# Fitting a nanobody to an AtuA-like ferredoxin-fold domain

How do you cover a site where long, positively charged side chains and small polar groups sit beside exposed hydrophobic ones? That was the problem on this mostly β-stranded face of an AtuA-like ferredoxin-fold domain-containing protein from Pseudomonadota. All structures and binding effects here were computed rather than observed.

Target sequence: MTTMPLHRLAHARTGDKGNRLSVSLIAHDPADWGLLTREVTEARVLALFAHRGASAVRHYLVPQLHAMNFVIEDALEGGSNTALCLGAHGKTLSYLLLGMEIDPDAGKYQPL

Starting nanobody: QLQLVESGGGLVQPGGSLRLSCEASGSINSDMSMAWYRQAPGKQRELVAWIFHLGIALYADSVKGRFTISRDNAKNTVYLQMNSLRPEDTAIYYCAAVLYRDDDDDYHWGKGTPVTVSS

Numbering is sequential along each chain, with no antibody scheme. Each variant was made from the best design so far, called the template. Initially, CDR2 supplied most of the interface, with help from CDR1, CDR3 and the framework.

## CDR3 and the CDR2 core

The first edit was V98I, at a CDR3 valine without any lasting target contact. Basically, it left predicted binding as it was. Isoleucine made no consistent contact either, which probably explained the result.

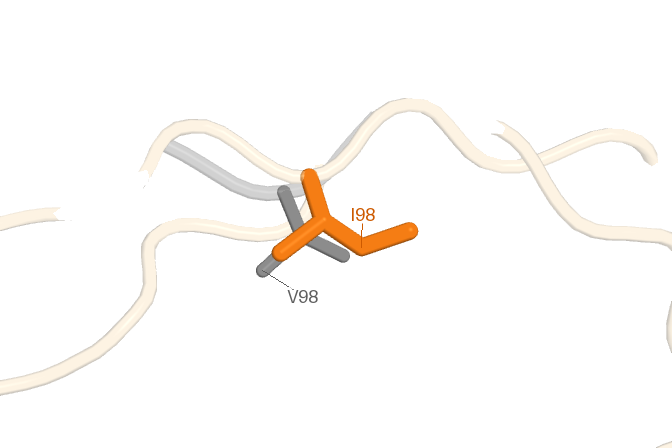
V98I, with no target residue near enough to draw; close-ups show old side chains in gray, new ones in orange and target residues in blue. Here and below, any dashes link polar atoms that lie close in one sampled model; the text counts only contacts that most of the models share.

Next came F52L, L54D, L58P and D102E. In CDR2, Phe52 had rested against target Val62 and Asn69, Leu54 against target Lys17 and Ser22, and Leu58 against target Ile26 and Leu65. CDR3's Asp102 had grazed target Arg58. This variant was predicted to bind far more weakly than the template. It had no reliable binding pose, so lost hydrophobic packing and backbone strain from proline were only possible causes.

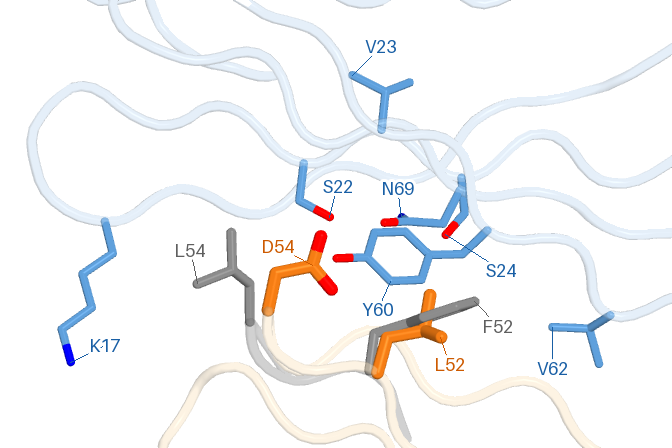
L54D and F52L, overlaid on the template's pose, near target Lys17, Ser22, Val62 and Asn69.

D31E, F52Y and L54F revisited two of those CDR2 positions and changed CDR1's Asp31, which had formed a salt bridge with target Arg20. Together they were predicted to impair binding severely. No convincing pose emerged. All three side chains grew, so crowding was plausible.

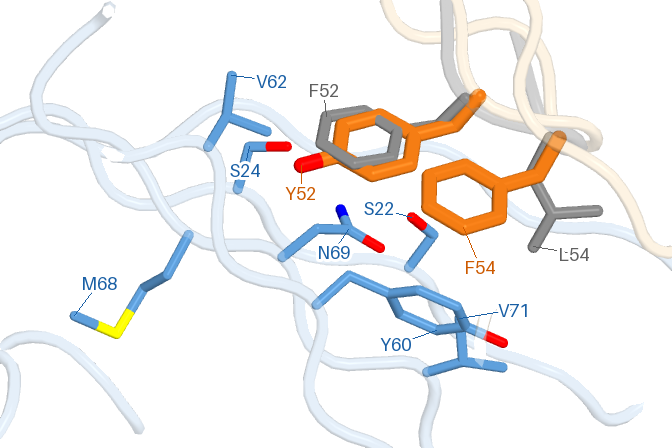
F52Y and L54F, overlaid on the template's pose, near target Ser22, Tyr60, Val62 and Asn69.

Y100L replaced a CDR3 tyrosine that had lain against target Arg58 and Tyr60. What it did was boost predicted binding, and this variant became the template. Leu100 packed against target Leu61 and formed a backbone-to-backbone hydrogen bond with it, while binder Asp31 and Leu99 gained packing on target Tyr60. The smaller side chain may have let the loop settle closer to the target strand.

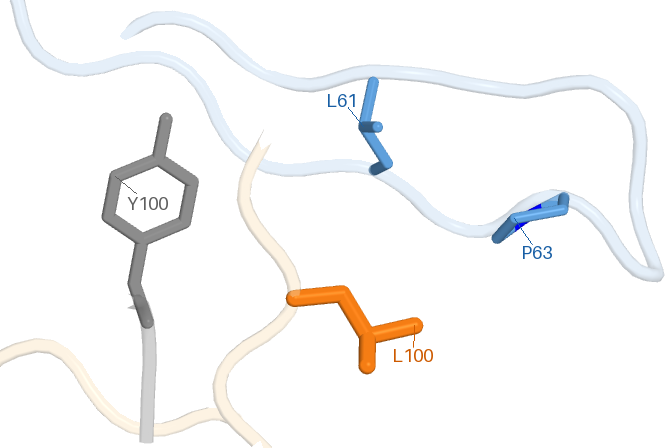
Y100L, with the old binder overlaid on the new pose, beside target Leu61 and Pro63.

## CDR2 and its neighboring loops

The next variant combined D31Y, I56M, L58H and R101Y. Binder Asp31 had paired with target Arg20 and Arg58 and hydrogen-bonded to target Tyr60. Ile56 had covered target Arg13, Thr14, Ser22 and Ser24, Leu58 had met target Ile26 and Leu65, and Arg101 had brushed target His59 and Leu61. The variant was a far weaker binder in the prediction, with no dependable pose. Losing the aspartate's charge could have contributed, but no edit was isolated.

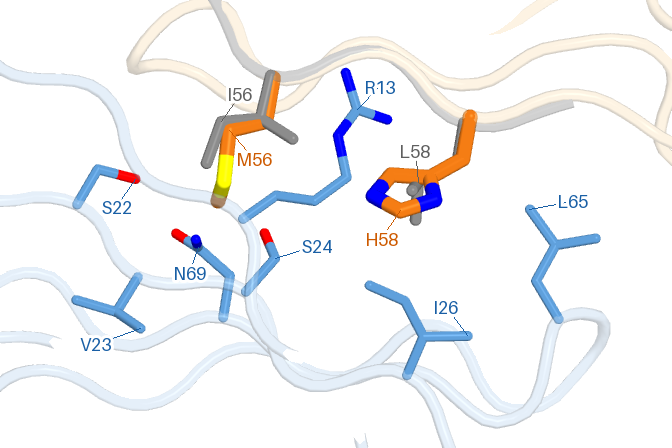
I56M and L58H, overlaid on the template's pose, near target Arg13, Ser24, Ile26 and Leu65.

H53P, I56E and D105Q followed. In CDR2, His53 had touched target Tyr60 and Ile56 had covered the polar patch just described; CDR3's Asp105 had no regular partner. These edits improved predicted binding and entered the template. Pro53 kept the tyrosine contact, while Glu56 formed a salt bridge with target Arg13 and a hydrogen bond with target Ser24. Gln105 packed against target Tyr60 and Leu61 and hydrogen-bonded to the latter's backbone. Better polar pairing seemed a likely reason, though the credit belonged to the set.

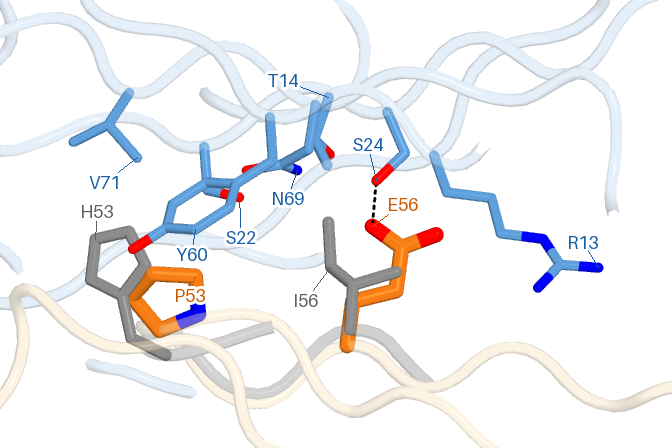
I56E and H53P near target Arg13, Ser24 and Tyr60.

S33G, F52S and L100I changed one residue in each CDR, all previously against target Tyr60. Phe52 had also touched target Val62 and Asn69, and Leu100 target Arg58 and His59. The net effect was to leave predicted binding about where it was. Gly33 barely reached the tyrosine, Ile100 stayed on it, and binder Glu56 lost its salt bridge. Possibly in compensation, Ser52 hydrogen-bonded to target Ser22 and binder Trp50 reached target Asn69. The template stayed.

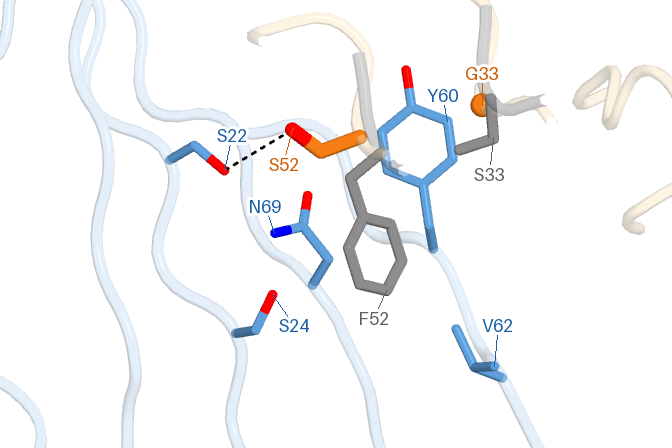
F52S and S33G near target Ser22, Tyr60, Val62 and Asn69.

## The CDR1 and CDR3 flanks

D106Y altered a CDR3 aspartate with no stable target contact. In computed binding, this variant was essentially no different from the template. Tyrosine found no partner either, and was not kept.

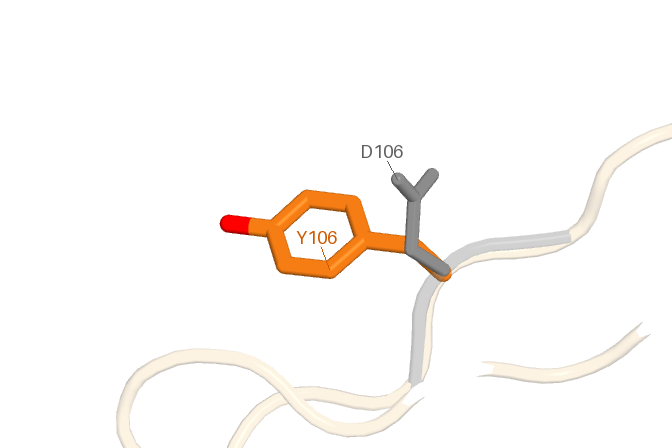
D106Y, with no target residue close enough to show.

Then came S30N, L58I and R101K. Binder Ser30 had hydrogen-bonded to target Arg20, Leu58 had touched target Leu65, and Arg101 had no persistent contact. The edits made little difference to predicted binding and were dropped. Asn30 bonded to target Lys17, Ile58 met target Val62 and Leu65, and Lys101 stayed unengaged. Binder Glu56 exchanged its salt bridge for hydrogen bonds to the backbone of target Thr14 and Gly15, so gains and losses may have balanced.

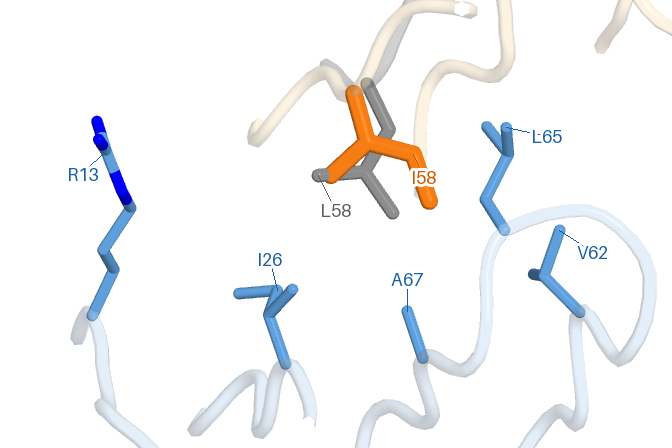
L58I near target Ile26, Val62 and Leu65.

I28V, M32N and S33A in CDR1 arrived together with V98I. Binder Ile28 had lacked a steady partner, Met32 had skimmed target Tyr60, and Ser33 and Val98 had packed against that ring. What the combination did was strengthen predicted binding, making it the template. The replacements kept much the same contacts, so those alone did not explain the gain. Elsewhere, binder Pro53 reached target Val71, Leu54 reached target Leu21, and Glu56 hydrogen-bonded to target Asn69, suggesting a subtle reseating of CDR2. V98I had been neutral in the starting design, and its share here was unknown.

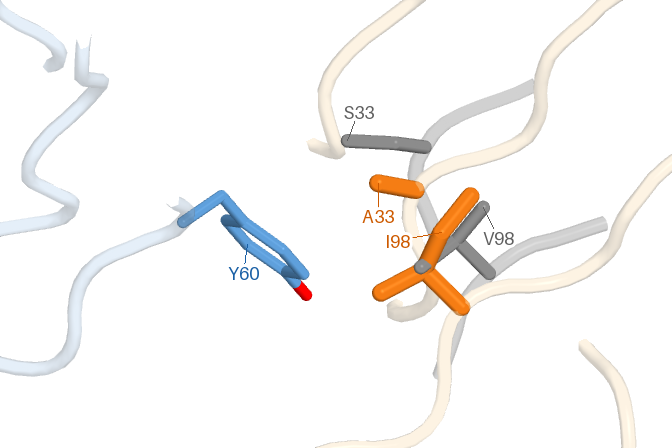
S33A and V98I beside target Tyr60.

M34Y changed a CDR1 methionine that had not engaged the target. The variant was predicted to bind about as well as the template, which was retained. Tyr34 also stayed out of the interface. New contacts from binder Tyr37 to target Gln64 and binder Leu58 to target Ile26 brought no evident benefit.

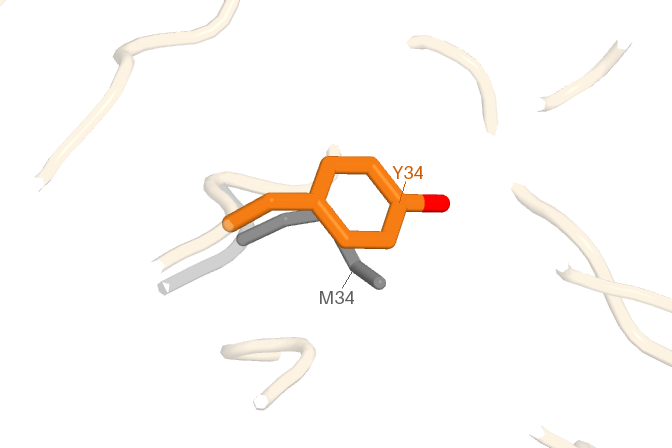
M34Y, with no target residue within drawing range.

## Hydrophobic and polar patches under CDR2

L58R replaced the binder leucine resting on target Leu65. It was predicted to impair binding severely. The new arginine touched target Ile26 but sat close to target Arg13, and the binder's Leu54 and Glu56 lost their respective contacts with target Leu21 and Asn69. Because this edit came alone, the blame was clear; repulsion between positive charges was the likely mechanism.

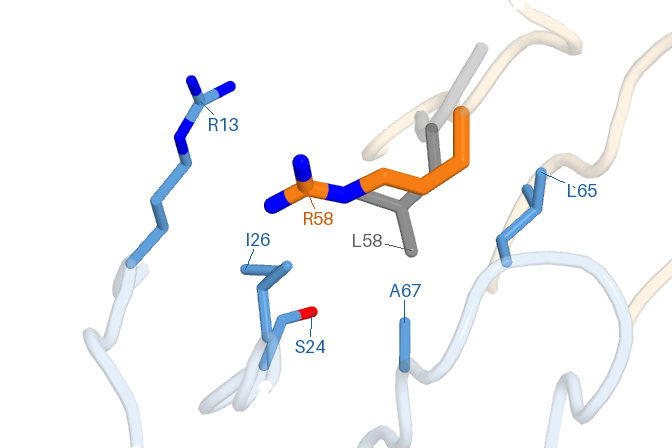
L58R near target Arg13, Ile26 and Leu65.

F52Y, Y59K and Q105W came next. Binder Phe52 had packed against target Tyr60, Val62 and Asn69, Tyr59 had just reached target Leu65, and Gln105 had bonded to the backbone of target Leu61. What they did was sharply reduce predicted binding, leaving no trustworthy pose. The added hydroxyl at position 52 may have fitted poorly, or tryptophan may have disrupted the backbone bond.

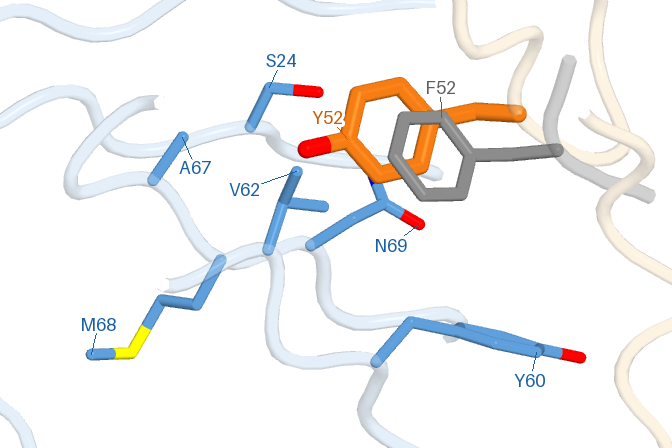
F52Y near target Ser24, Tyr60, Val62 and Asn69.

E56V removed a glutamate that had touched target Thr14 and hydrogen-bonded to target Ser22, Ser24, Asn69 and the Gly15 backbone. The variant was about level with the template in modelled binding and was not adopted. Val56 packed against target Arg13, Thr14 and Ser22, while binder Pro53 gained a backbone hydrogen bond to target Ser22. Packing apparently substituted for the polar network, perhaps because burying a carboxylate also carries a desolvation cost.

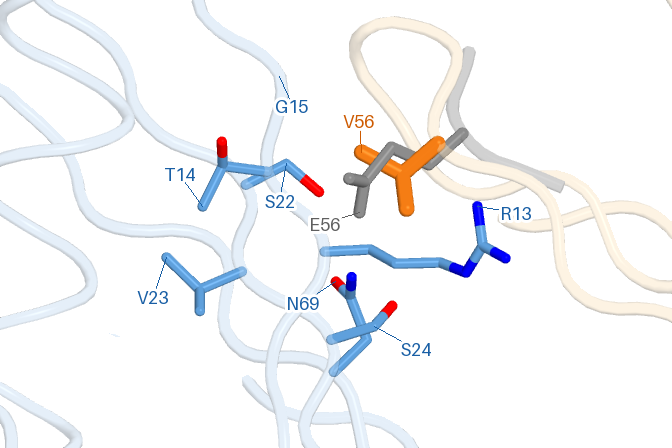
E56V near target Arg13, Thr14, Ser22, Ser24 and Asn69.

Another variant carried A33G, F52Y, L100Y and Y107W. Binder Ala33, Phe52 and Leu100 had all bordered target Tyr60, while Tyr107 had lightly touched target Leu61. It was a far weaker predicted binder than the template and could not be placed reliably. Every variant containing F52Y fared badly, but that edit was never tested alone, and this one also reversed the helpful Y100L.

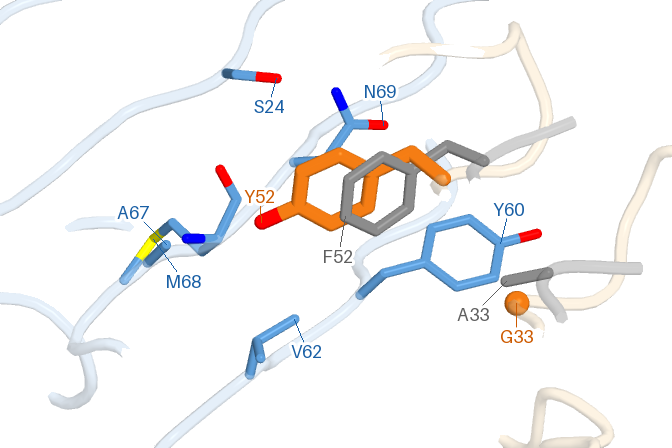
F52Y and A33G near target Tyr60, Val62 and Asn69.

D31V, L54R and E56Q changed three well-connected residues. Binder Asp31 had paired with target Arg20 and Arg58, Leu54 had nestled among target Asp16, Lys17, Arg20, Leu21 and Ser22, and Glu56 had held its polar network. The edits greatly impaired expected binding, and no credible pose remained. Removing two negative charges and adding a positive one probably suited this basic surface poorly.

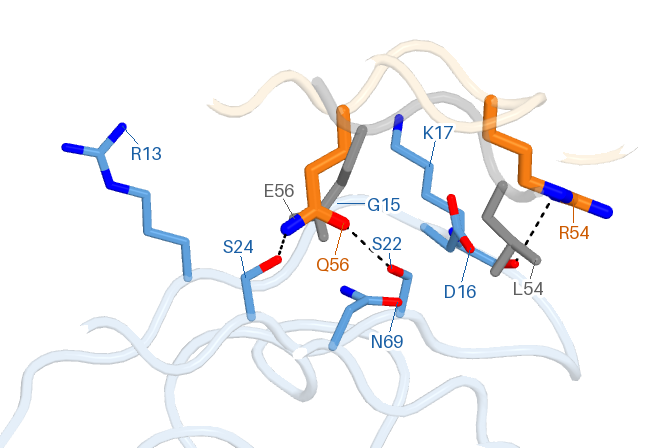
E56Q and L54R near target Arg13, Asp16, Lys17, Ser22 and Asn69.

## The whole interface

The best design carried I28V, M32N, S33A, H53P, I56E, V98I, Y100L and D105Q. It was predicted to bind far better than the starting nanobody, with a confidently modelled interface.

Final sequence: QLQLVESGGGLVQPGGSLRLSCEASGSVNSDNAMAWYRQAPGKQRELVAWIFPLGEALYADSVKGRFTISRDNAKNTVYLQMNSLRPEDTAIYYCAAILLRDDDQDYHWGKGTPVTVSS

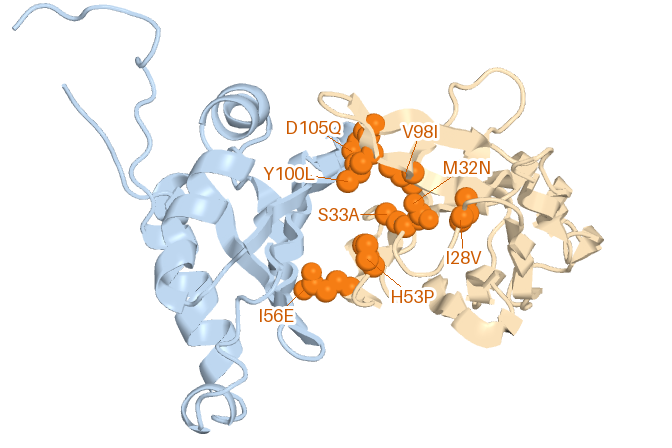
The final complex, with the target pale blue, the binder pale orange and side chains differing from the start as orange spheres.

The predictions favored a nonpolar surround for target Tyr60, built from binder Ala33, Trp50, Phe52, Pro53, Ile98 and Leu100, with leucine preferred over tyrosine at position 100. The best design also kept leucines at 47 and 58 against target Leu65, and at 54 beside target Lys17 and Leu21.

For polar contacts, they favored a design with binder Asp31 facing target Arg20 and Arg58, Gln105 bonded to the backbone of target Leu61, and Ala57's backbone bonded to target Arg13. Binder position 56 accepted either hydrogen-bonding glutamate or hydrophobic valine.

The clearest thing to avoid was arginine at binder position 58, beside target Arg13. Replacing Asp31 or Leu54, or putting tyrosine at 52, also looked risky, although that evidence came only from combined edits, and serine at 52 was tolerated in one combination.